Student: A tryptophan sits in a loop at the binding site of our target, the TPD1 protein from Petrosaviidae. How should an 85-residue minibinder fit around it?

The target sequence: MSLKVEERMGEEGLCSKEDILLYQGETAPLPNGIPTYTVQILNTCAGSCAVGVIHVRCGWFSSARLINPRVFRRLSFDDCLVNDGAAIAPGDSVSFQYANSFPYPLSVASGAC

The starting binder: MKIPFSLAAALTQIAIRMNQIKEKGNLSPEDKIELKMLEVHRAIREKYGPKYGISKEIMEEIISYVEKGDYESAEKILDKLLEEQ

Predicted structure:
């Protein structure tokens, strides 16, 4: 029995924030030399759950480069909203790039089906 | 794109962000901690180079204290880091 099938059988249709993966990597700096970081937020649920209302712990998040606020924005200290609260379907992702002289320690805080 | 990351660019970004916070007025406790965090990053980058900063683990600890409203503990960590530079 494959790991894919066993691991997902009991949780199909019931996903949690642990199935939303967040990746962050350094990317080419802006023309003025300010570093940039590319963030990808991926829904790895095997079931049918499109995960929405995704909040990310983001500290004092700020970007010297404009980010489309429908993709990612800070609501308050350490609380950032992904995709304007809209769901990310299984296998899909959203991504954005921010500019800052150091990376923020971003992590998924919550999400809902 | 092969624009080198420079100390000058890193310090300029930090200075700009600090000014934005100060111009806000009526600074929250979170804003005051952010200013100190930026001072620490500036000092670390001046000493070690543009790619150095507070470790992820320590940053997460500071953020956790701020989230709990324990601004004194967050500030103590930052003060200690600043003294070490």
């Amino acid at each position: 029995m494959s790991l894919k099938v066993e691991e997902r059988m009991g949780e199909e249709g019931l996903c949690s924030k642990e199935d939303i993966l967040l990746y962050q990597g350094e990317t080419a700096p802006l023309p003025n030399g300010i570093p940039t970081y590319t963030v990808q937020i991926l829904n790895t649920c095997a079931g049918s759950c499109a995960v929405g209302v995704i909040h990310v712990r983001c500290g004092w998040f700020s970007s010297a480069r404009l980010i489309n606020p429908r993709v990612f924005r800070r609501l308050s200290f350490d609380d950032c909203l992904v995709n304007d609260g809209a769901a990310i379907a299984p296998g899909d992702s959203v991504s954005f790039q921010y500019a800052n002289s150091f990376p923020y320690p971003l992590s998924v805080a919550s999400g809902a089906c | 794109m092969k624009i080198p990351f420079s100390l000058a660019a890193a310090l300029t970004q930090i200075a700009i962000r600090m000014n934005q916070i100060k111009e806000k007025g009526n600074l929250s406790p979170e804003d005051k901690i952010e200013l100190k965090m930026l001072e620490v990053h500036r000092a670390i980058r001046e000493k070690y180079g543009p790619k150095y900063g507070i470790s992820k683990e320590i940053m997460e600890e500071i953020i956790s204290y701020v989230e709990k409203g324990d601004y004194e503990s967050a500030e103590k960590i930052l003060d200690k880091l600043l003294e070490e530079q």

Tutor: That is the target's W60, which meets binder helices 2 and 3. Every structure and binding change here is computed, not measured. Each round is compared with the baseline, the best design so far.

Student: The first mutation is R17K, in helix 1. R17 touches and hydrogen-bonds to the target's S62, near the like-charged target R74. Is that an improvement or a regression?

Tutor: A predicted regression. The variant has no reliable placement, so its contacts are unknown. Lysine keeps the charge but may lack the reach and hydrogen-bonding geometry of arginine.

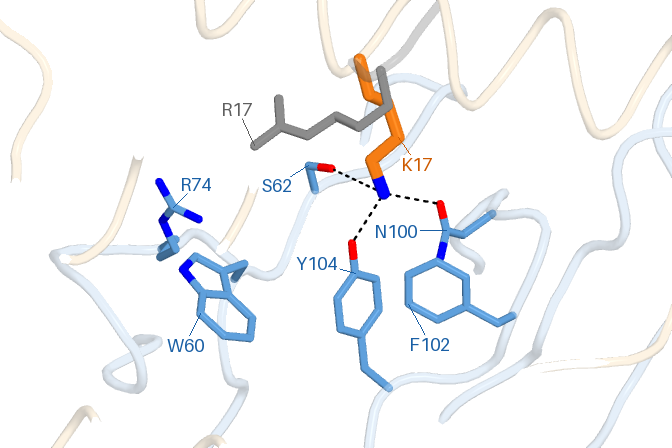
R17K, with the old side chain gray, the new one orange, and target residues including S62 and R74 blue. Dashes in these pictures mark polar contacts in a single prediction; the description keeps to bonds found in a majority of the models.

Student: Q13, also in helix 1, lies against the target's I34 and S101 and hydrogen-bonds to N100 and S101. Is Q13F a gain, a loss or a wash?

Tutor: A large predicted loss, with no trustworthy pose. A phenyl ring cannot make the amide's hydrogen bonds, and it probably crowds this polar spot.

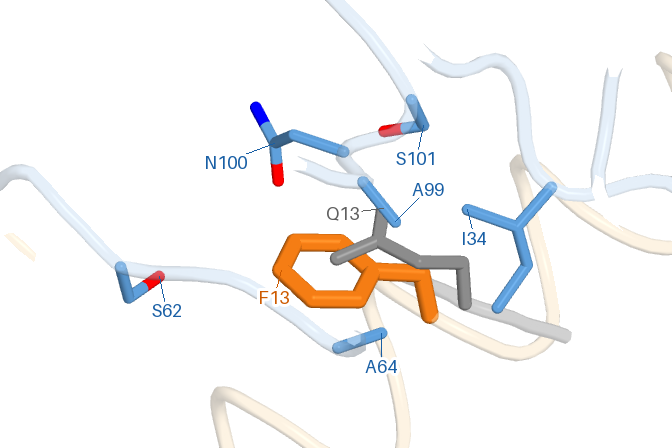
Q13F beside target residues I34, N100 and S101.

Student: In helix 3, E67 forms a salt bridge with the target's R57 and touches its F77 and negatively charged D78. Does E67K give better affinity?

Tutor: Yes, better predicted affinity, so E67K joins the baseline. K67 gives up R57 and forms a salt bridge with D78, and turning repulsion into attraction likely explains the gain. Elsewhere, binder I62 now meets target W60, while binder R17 stops packing against S62.

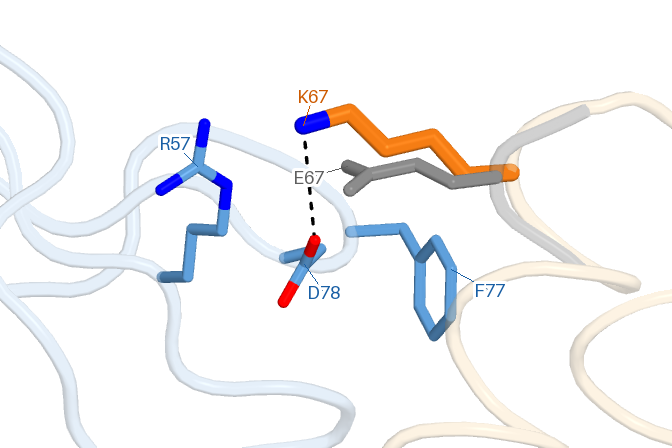
E67K with target residues R57, F77 and D78.

Student: One turn away, I63 contacts the target's G59, W60, F77, D78 and P105. Does I63N reduce the binder's hold?

Tutor: No, the modelled hold becomes far firmer, and I63N is carried forward. N63 hydrogen-bonds to W60 and still touches F77, which suggests that a well-placed polar group suits this spot better than greasy bulk.

The wider interface adjusts too. Binder A9, I16 and R17 gain packing with target I34, A64 and S62, respectively. Binder M37 leaves target F102, and backbone-mediated hydrogen bonds from binder Q13 to S101 and from binder E30 to W60 disappear.

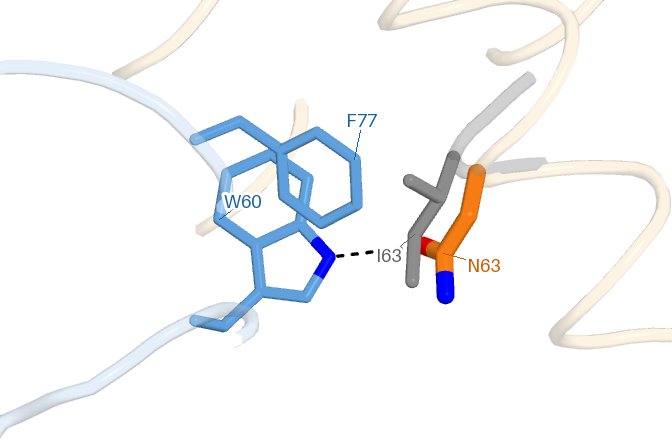
I63N with target W60 and F77, the old binder overlaid on the new pose.

Student: The next round pairs A9T with E30D. A9 in helix 1 touches target G33 and I34. E30 in helix 2 touches target W60, S76 and F77, and hydrogen-bonds to the F77 backbone. How would you characterise the outcome?

Tutor: Impaired binding, as predicted. T9 keeps the same partners, while D30 keeps W60 and the hydrogen bond but loses packing with S76 and F77. The shorter acid may be responsible, though the two mutations cannot be separated here.

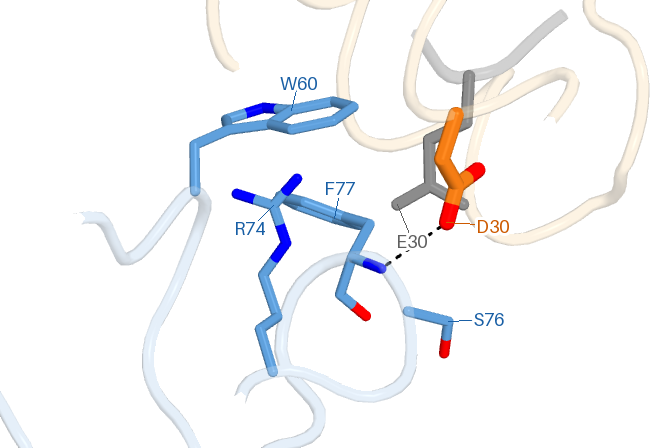
E30D with target residues W60, S76 and F77.

Student: K2S and F5L come together in the binder's N-terminal loop. K2 has no lasting target contact, and F5 rests on target P35 and S101. Improvement or regression?

Tutor: A computed improvement, and both enter the baseline alongside E67K and I63N. S2 hydrogen-bonds to target E26, and L5 keeps the old partners while adding target F102. Either the new bond or the leucine's fit could account for it.

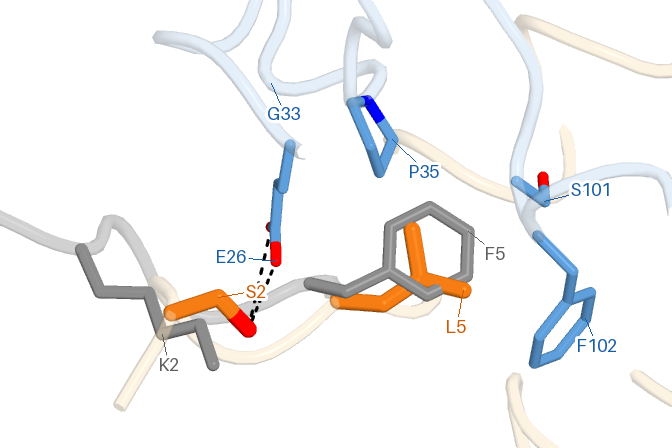
F5L and K2S with target residues E26, P35, S101 and F102.

Student: M59 in helix 3 now only grazes the target's W60. Is M59G a gain, a loss or a wash?

Tutor: A large loss in predicted binding. G59 has no steady partner, and the binder shifts on the target. Such a faint contact hardly explains this; glycine may loosen the helix or remove internal packing.

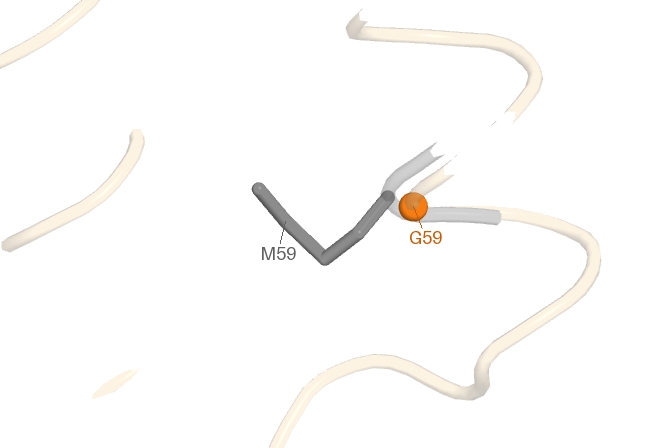
M59G, with the old binder overlaid on the new pose and no target residue near enough to draw.

Student: Q13 touches target I34 and N100 and hydrogen-bonds to N100 and S101, while N63 bonds to target W60 and touches F77. Does Q13F with N63I give better affinity?

Tutor: No, far poorer predicted affinity, and no dependable pose. Both swaps remove hydrogen-bonding amides. Each replacement also fares much worse in an earlier single comparison, so both probably contribute.

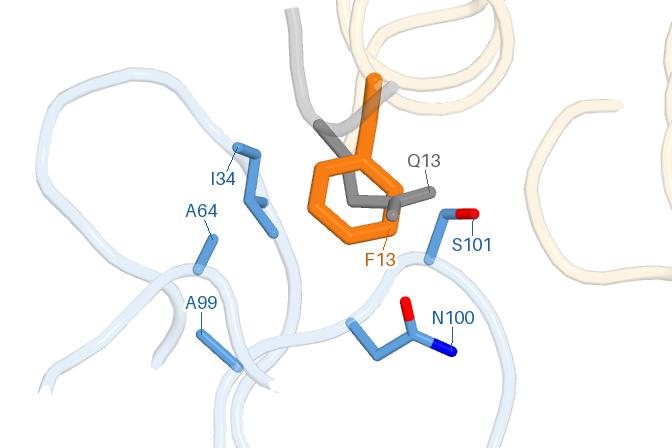
Q13F among target residues I34, A64, N100 and S101.

Student: In this baseline, E30 leans on the target's F77 and hydrogen-bonds to its backbone. Does E30W reduce the hold?

Tutor: Yes, the expected hold is greatly reduced. The complex is too uncertain to read contacts from, but a bulky, neutral indole is plausibly a poor substitute for a carboxylate here.

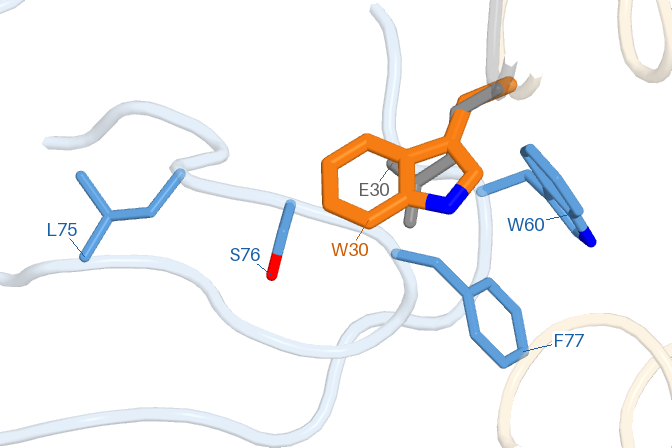
E30W near target residues W60, S76 and F77.

Student: E34 in helix 2 lies against target W60 and forms a salt bridge with target R74. N63 has its W60 bond and F77 contact. How does E34H with N63M turn out?

Tutor: Predicted binding is severely impaired, with no credible placement. Histidine would forfeit the salt bridge and methionine the amide's hydrogen bond, but this round cannot apportion the damage.

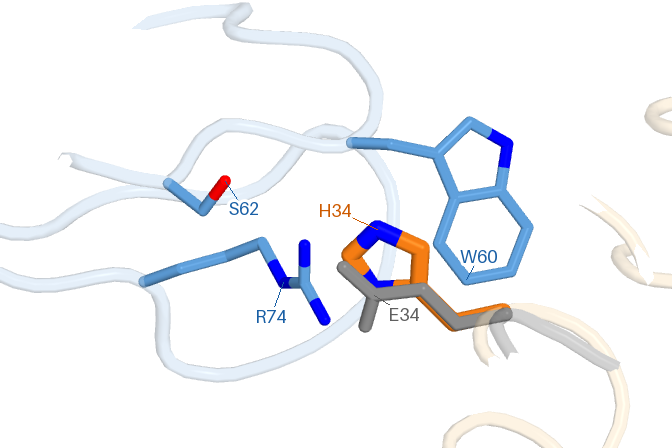
E34H with target W60, S62 and R74, the variant overlaid on the earlier pose.

Student: E34D alone keeps the charge at that position beside target W60 and R74. Is it an improvement or a regression?

Tutor: A large computed regression, again without a reliable pose. Aspartate is one methylene shorter, so the acid may need glutamate's length to lie along W60 and reach R74.

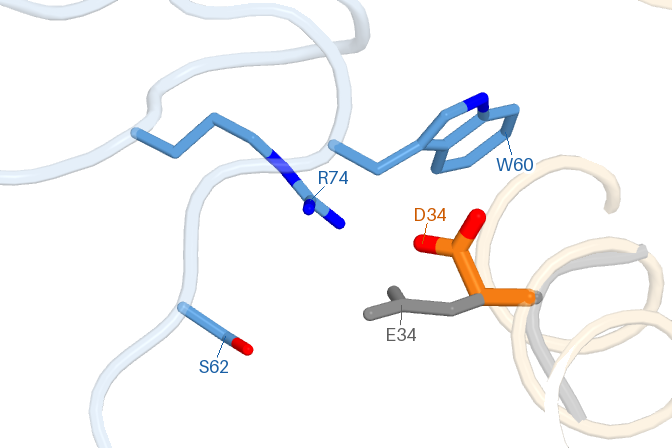
E34D with target W60, S62 and R74, the variant placed on the earlier pose.

Student: In helix 1, T12 just brushes target N32 and I34, and R17 touches target S62 near R74. T12I with R17Q: gain, loss or wash?

Tutor: A large predicted loss. I12 still only brushes its neighbours. Q17 keeps S62 and bonds to target N100, and binder Q13 regains its bond to the S101 backbone. However, binder I3 loses target P29, and binder L5 loses P35 and S101. The lost loop packing may outweigh the new bonds, though neither mutation can be singled out.

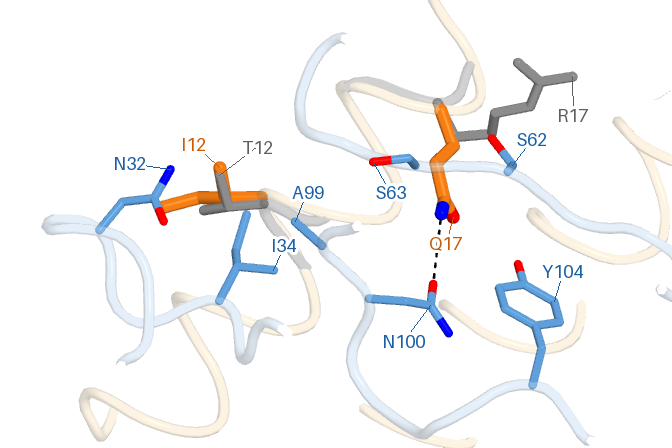
R17Q and T12I with target residues N32, I34, S62 and N100.

Student: L5 nestles against the target's P35, S101 and F102. Does L5R give better affinity?

Tutor: No, poorer modelled affinity. R5 finds no stable partner, and binder I3 loses target P29. The proline and phenylalanine rings probably favor a hydrophobic neighbour over a charged one.

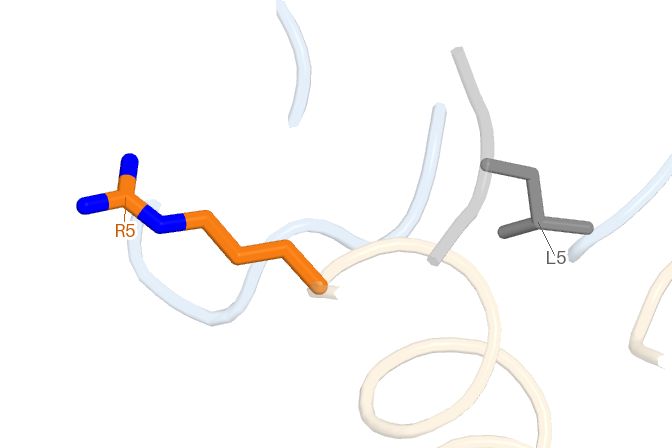
L5R, with the old binder overlaid on the new pose and no target residue within drawing range.

Student: Does N63S reduce the hold, given that N63 hydrogen-bonds to target W60 and touches F77?

Tutor: Yes, the predicted hold is much reduced, and the pose is uncertain. Serine can hydrogen-bond but may be too short. Taken with the isoleucine result, this suggests that both the reach and the polarity of asparagine matter.

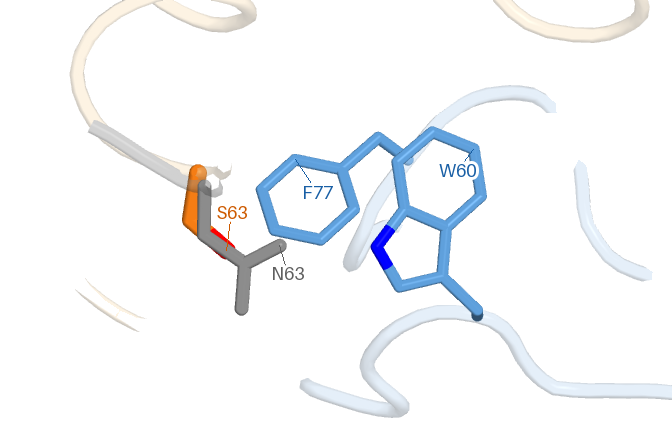
N63S with target W60 and F77, the variant overlaid on the earlier pose.

Student: E30Y replaces the glutamate that touches target F77 and bonds to its backbone. How would you characterise that?

Tutor: Strongly impaired binding in the prediction. Y30 sits against target W60 and F77 without the backbone bond. Binder K67 gains contact with F77 but loses its salt bridge to D78. Added packing apparently fails to repay those polar losses.

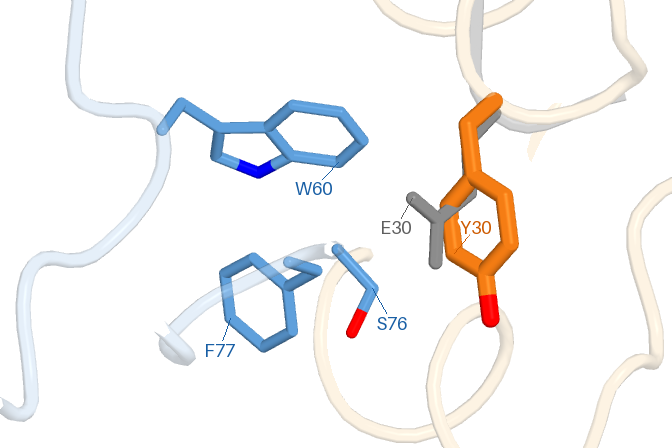
E30Y with target residues W60, S76 and F77.

Student: Back at M59, with its glancing contact to target W60, is M59A an improvement or a regression?

Tutor: A large predicted regression. A59 makes no lasting target contact, and the interface offers little explanation. Alanine suits helices, so glycine's flexibility cannot account for both results. Methionine's bulk may support the binder's own structure.

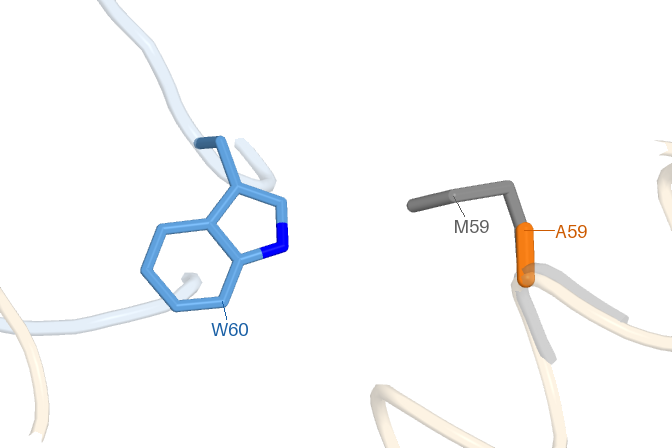
M59A beside target W60.

Student: S2 hydrogen-bonds to the target's E26. Is S2R a gain, a loss or a wash?

Tutor: A wash in computed binding, so S2 stays. R2 forms a salt bridge with E26, perhaps worth no more than the hydrogen bond once a long, flexible side chain has to be held still.

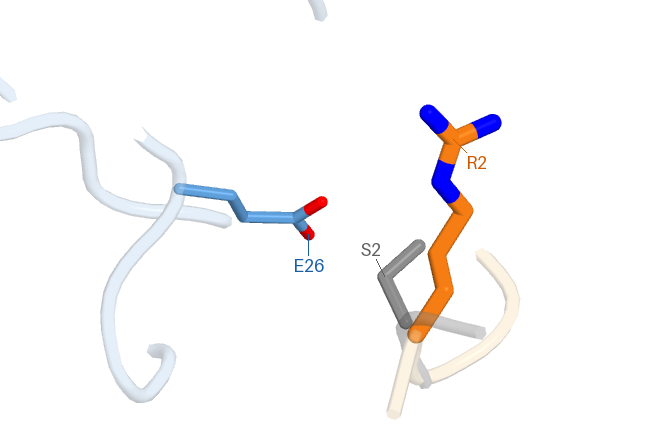
S2R beside target E26.

Student: P50, in a binder loop, makes only faint contact with target F102. Does P50W give better affinity?

Tutor: No, far poorer expected affinity. W50 merely skims target S101, and the pose moves. Binder I3 loses target P29, and binder L5 loses P35 and S101. Proline may set a useful loop shape, or tryptophan may be too large.

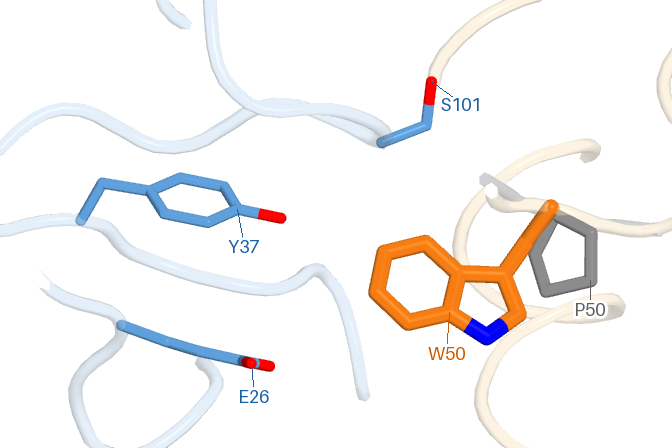
P50W with target E26, Y37 and S101, the old binder overlaid on the new pose.

Student: E30Q puts a similarly sized amide where the acid meets target F77 and its backbone. Does that reduce the hold?

Tutor: Yes, the modelled hold drops sharply. Yet Q30 keeps the F77 interactions and adds target W60, while binder K51 gains target F102, so the contacts don't explain it. Since tryptophan and tyrosine also fare badly, the negative charge may matter.

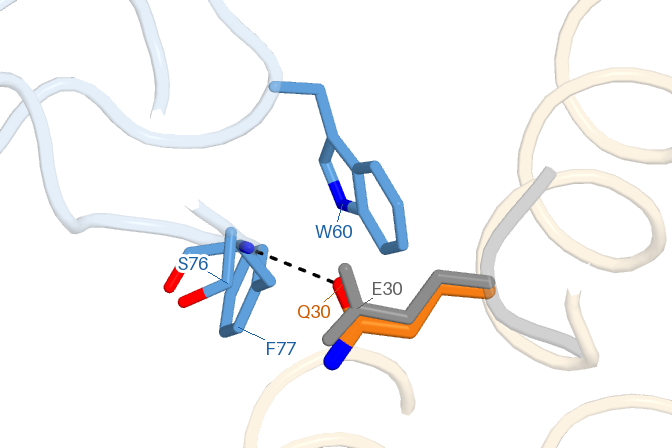
E30Q with target residues W60, S76 and F77.

Student: Which design comes out best overall?

Tutor: The one carrying K2S, F5L, I63N and E67K. It is predicted to bind far better than the start, with a confidently modelled interface.

Its sequence: MSIPLSLAAALTQIAIRMNQIKEKGNLSPEDKIELKMLEVHRAIREKYGPKYGISKEIMEEINSYVKKGDYESAEKILDKLLEEQ

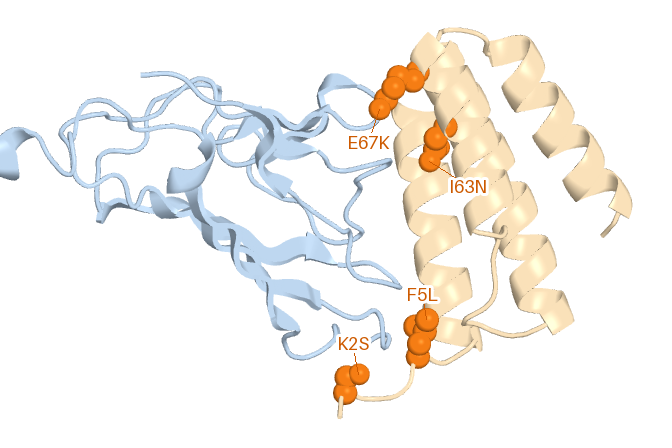
The whole final complex, with the target pale blue, the binder pale orange, and side chains that differ from the start as orange spheres.

Student: So what does this target want from a binder?

Tutor: The predictions favor surrounding target W60 with hydrophobic side chains, here binder I33, M37 and V66, plus an asparagine at 63 to hydrogen-bond to it. Nearby, they favor glutamate at 34 for target R74, glutamate at 30 for the backbone of target F77, and lysine at 67 opposite target D78.

On helix 1, they favor glutamine at 13 for target N100 and S101, and arginine at 17 beside target S62. The N-terminal loop does best with a hydrophobic residue such as leucine at 5, against target P35 and F102, and either serine or arginine at 2 for target E26.

They disfavor shortening E34 or N63, neutralising E30, making positions 13 or 63 hydrophobic, and putting arginine at 5. They also favor keeping binder M59 and P50, which hardly meet the target but are costly to replace in every variant tried.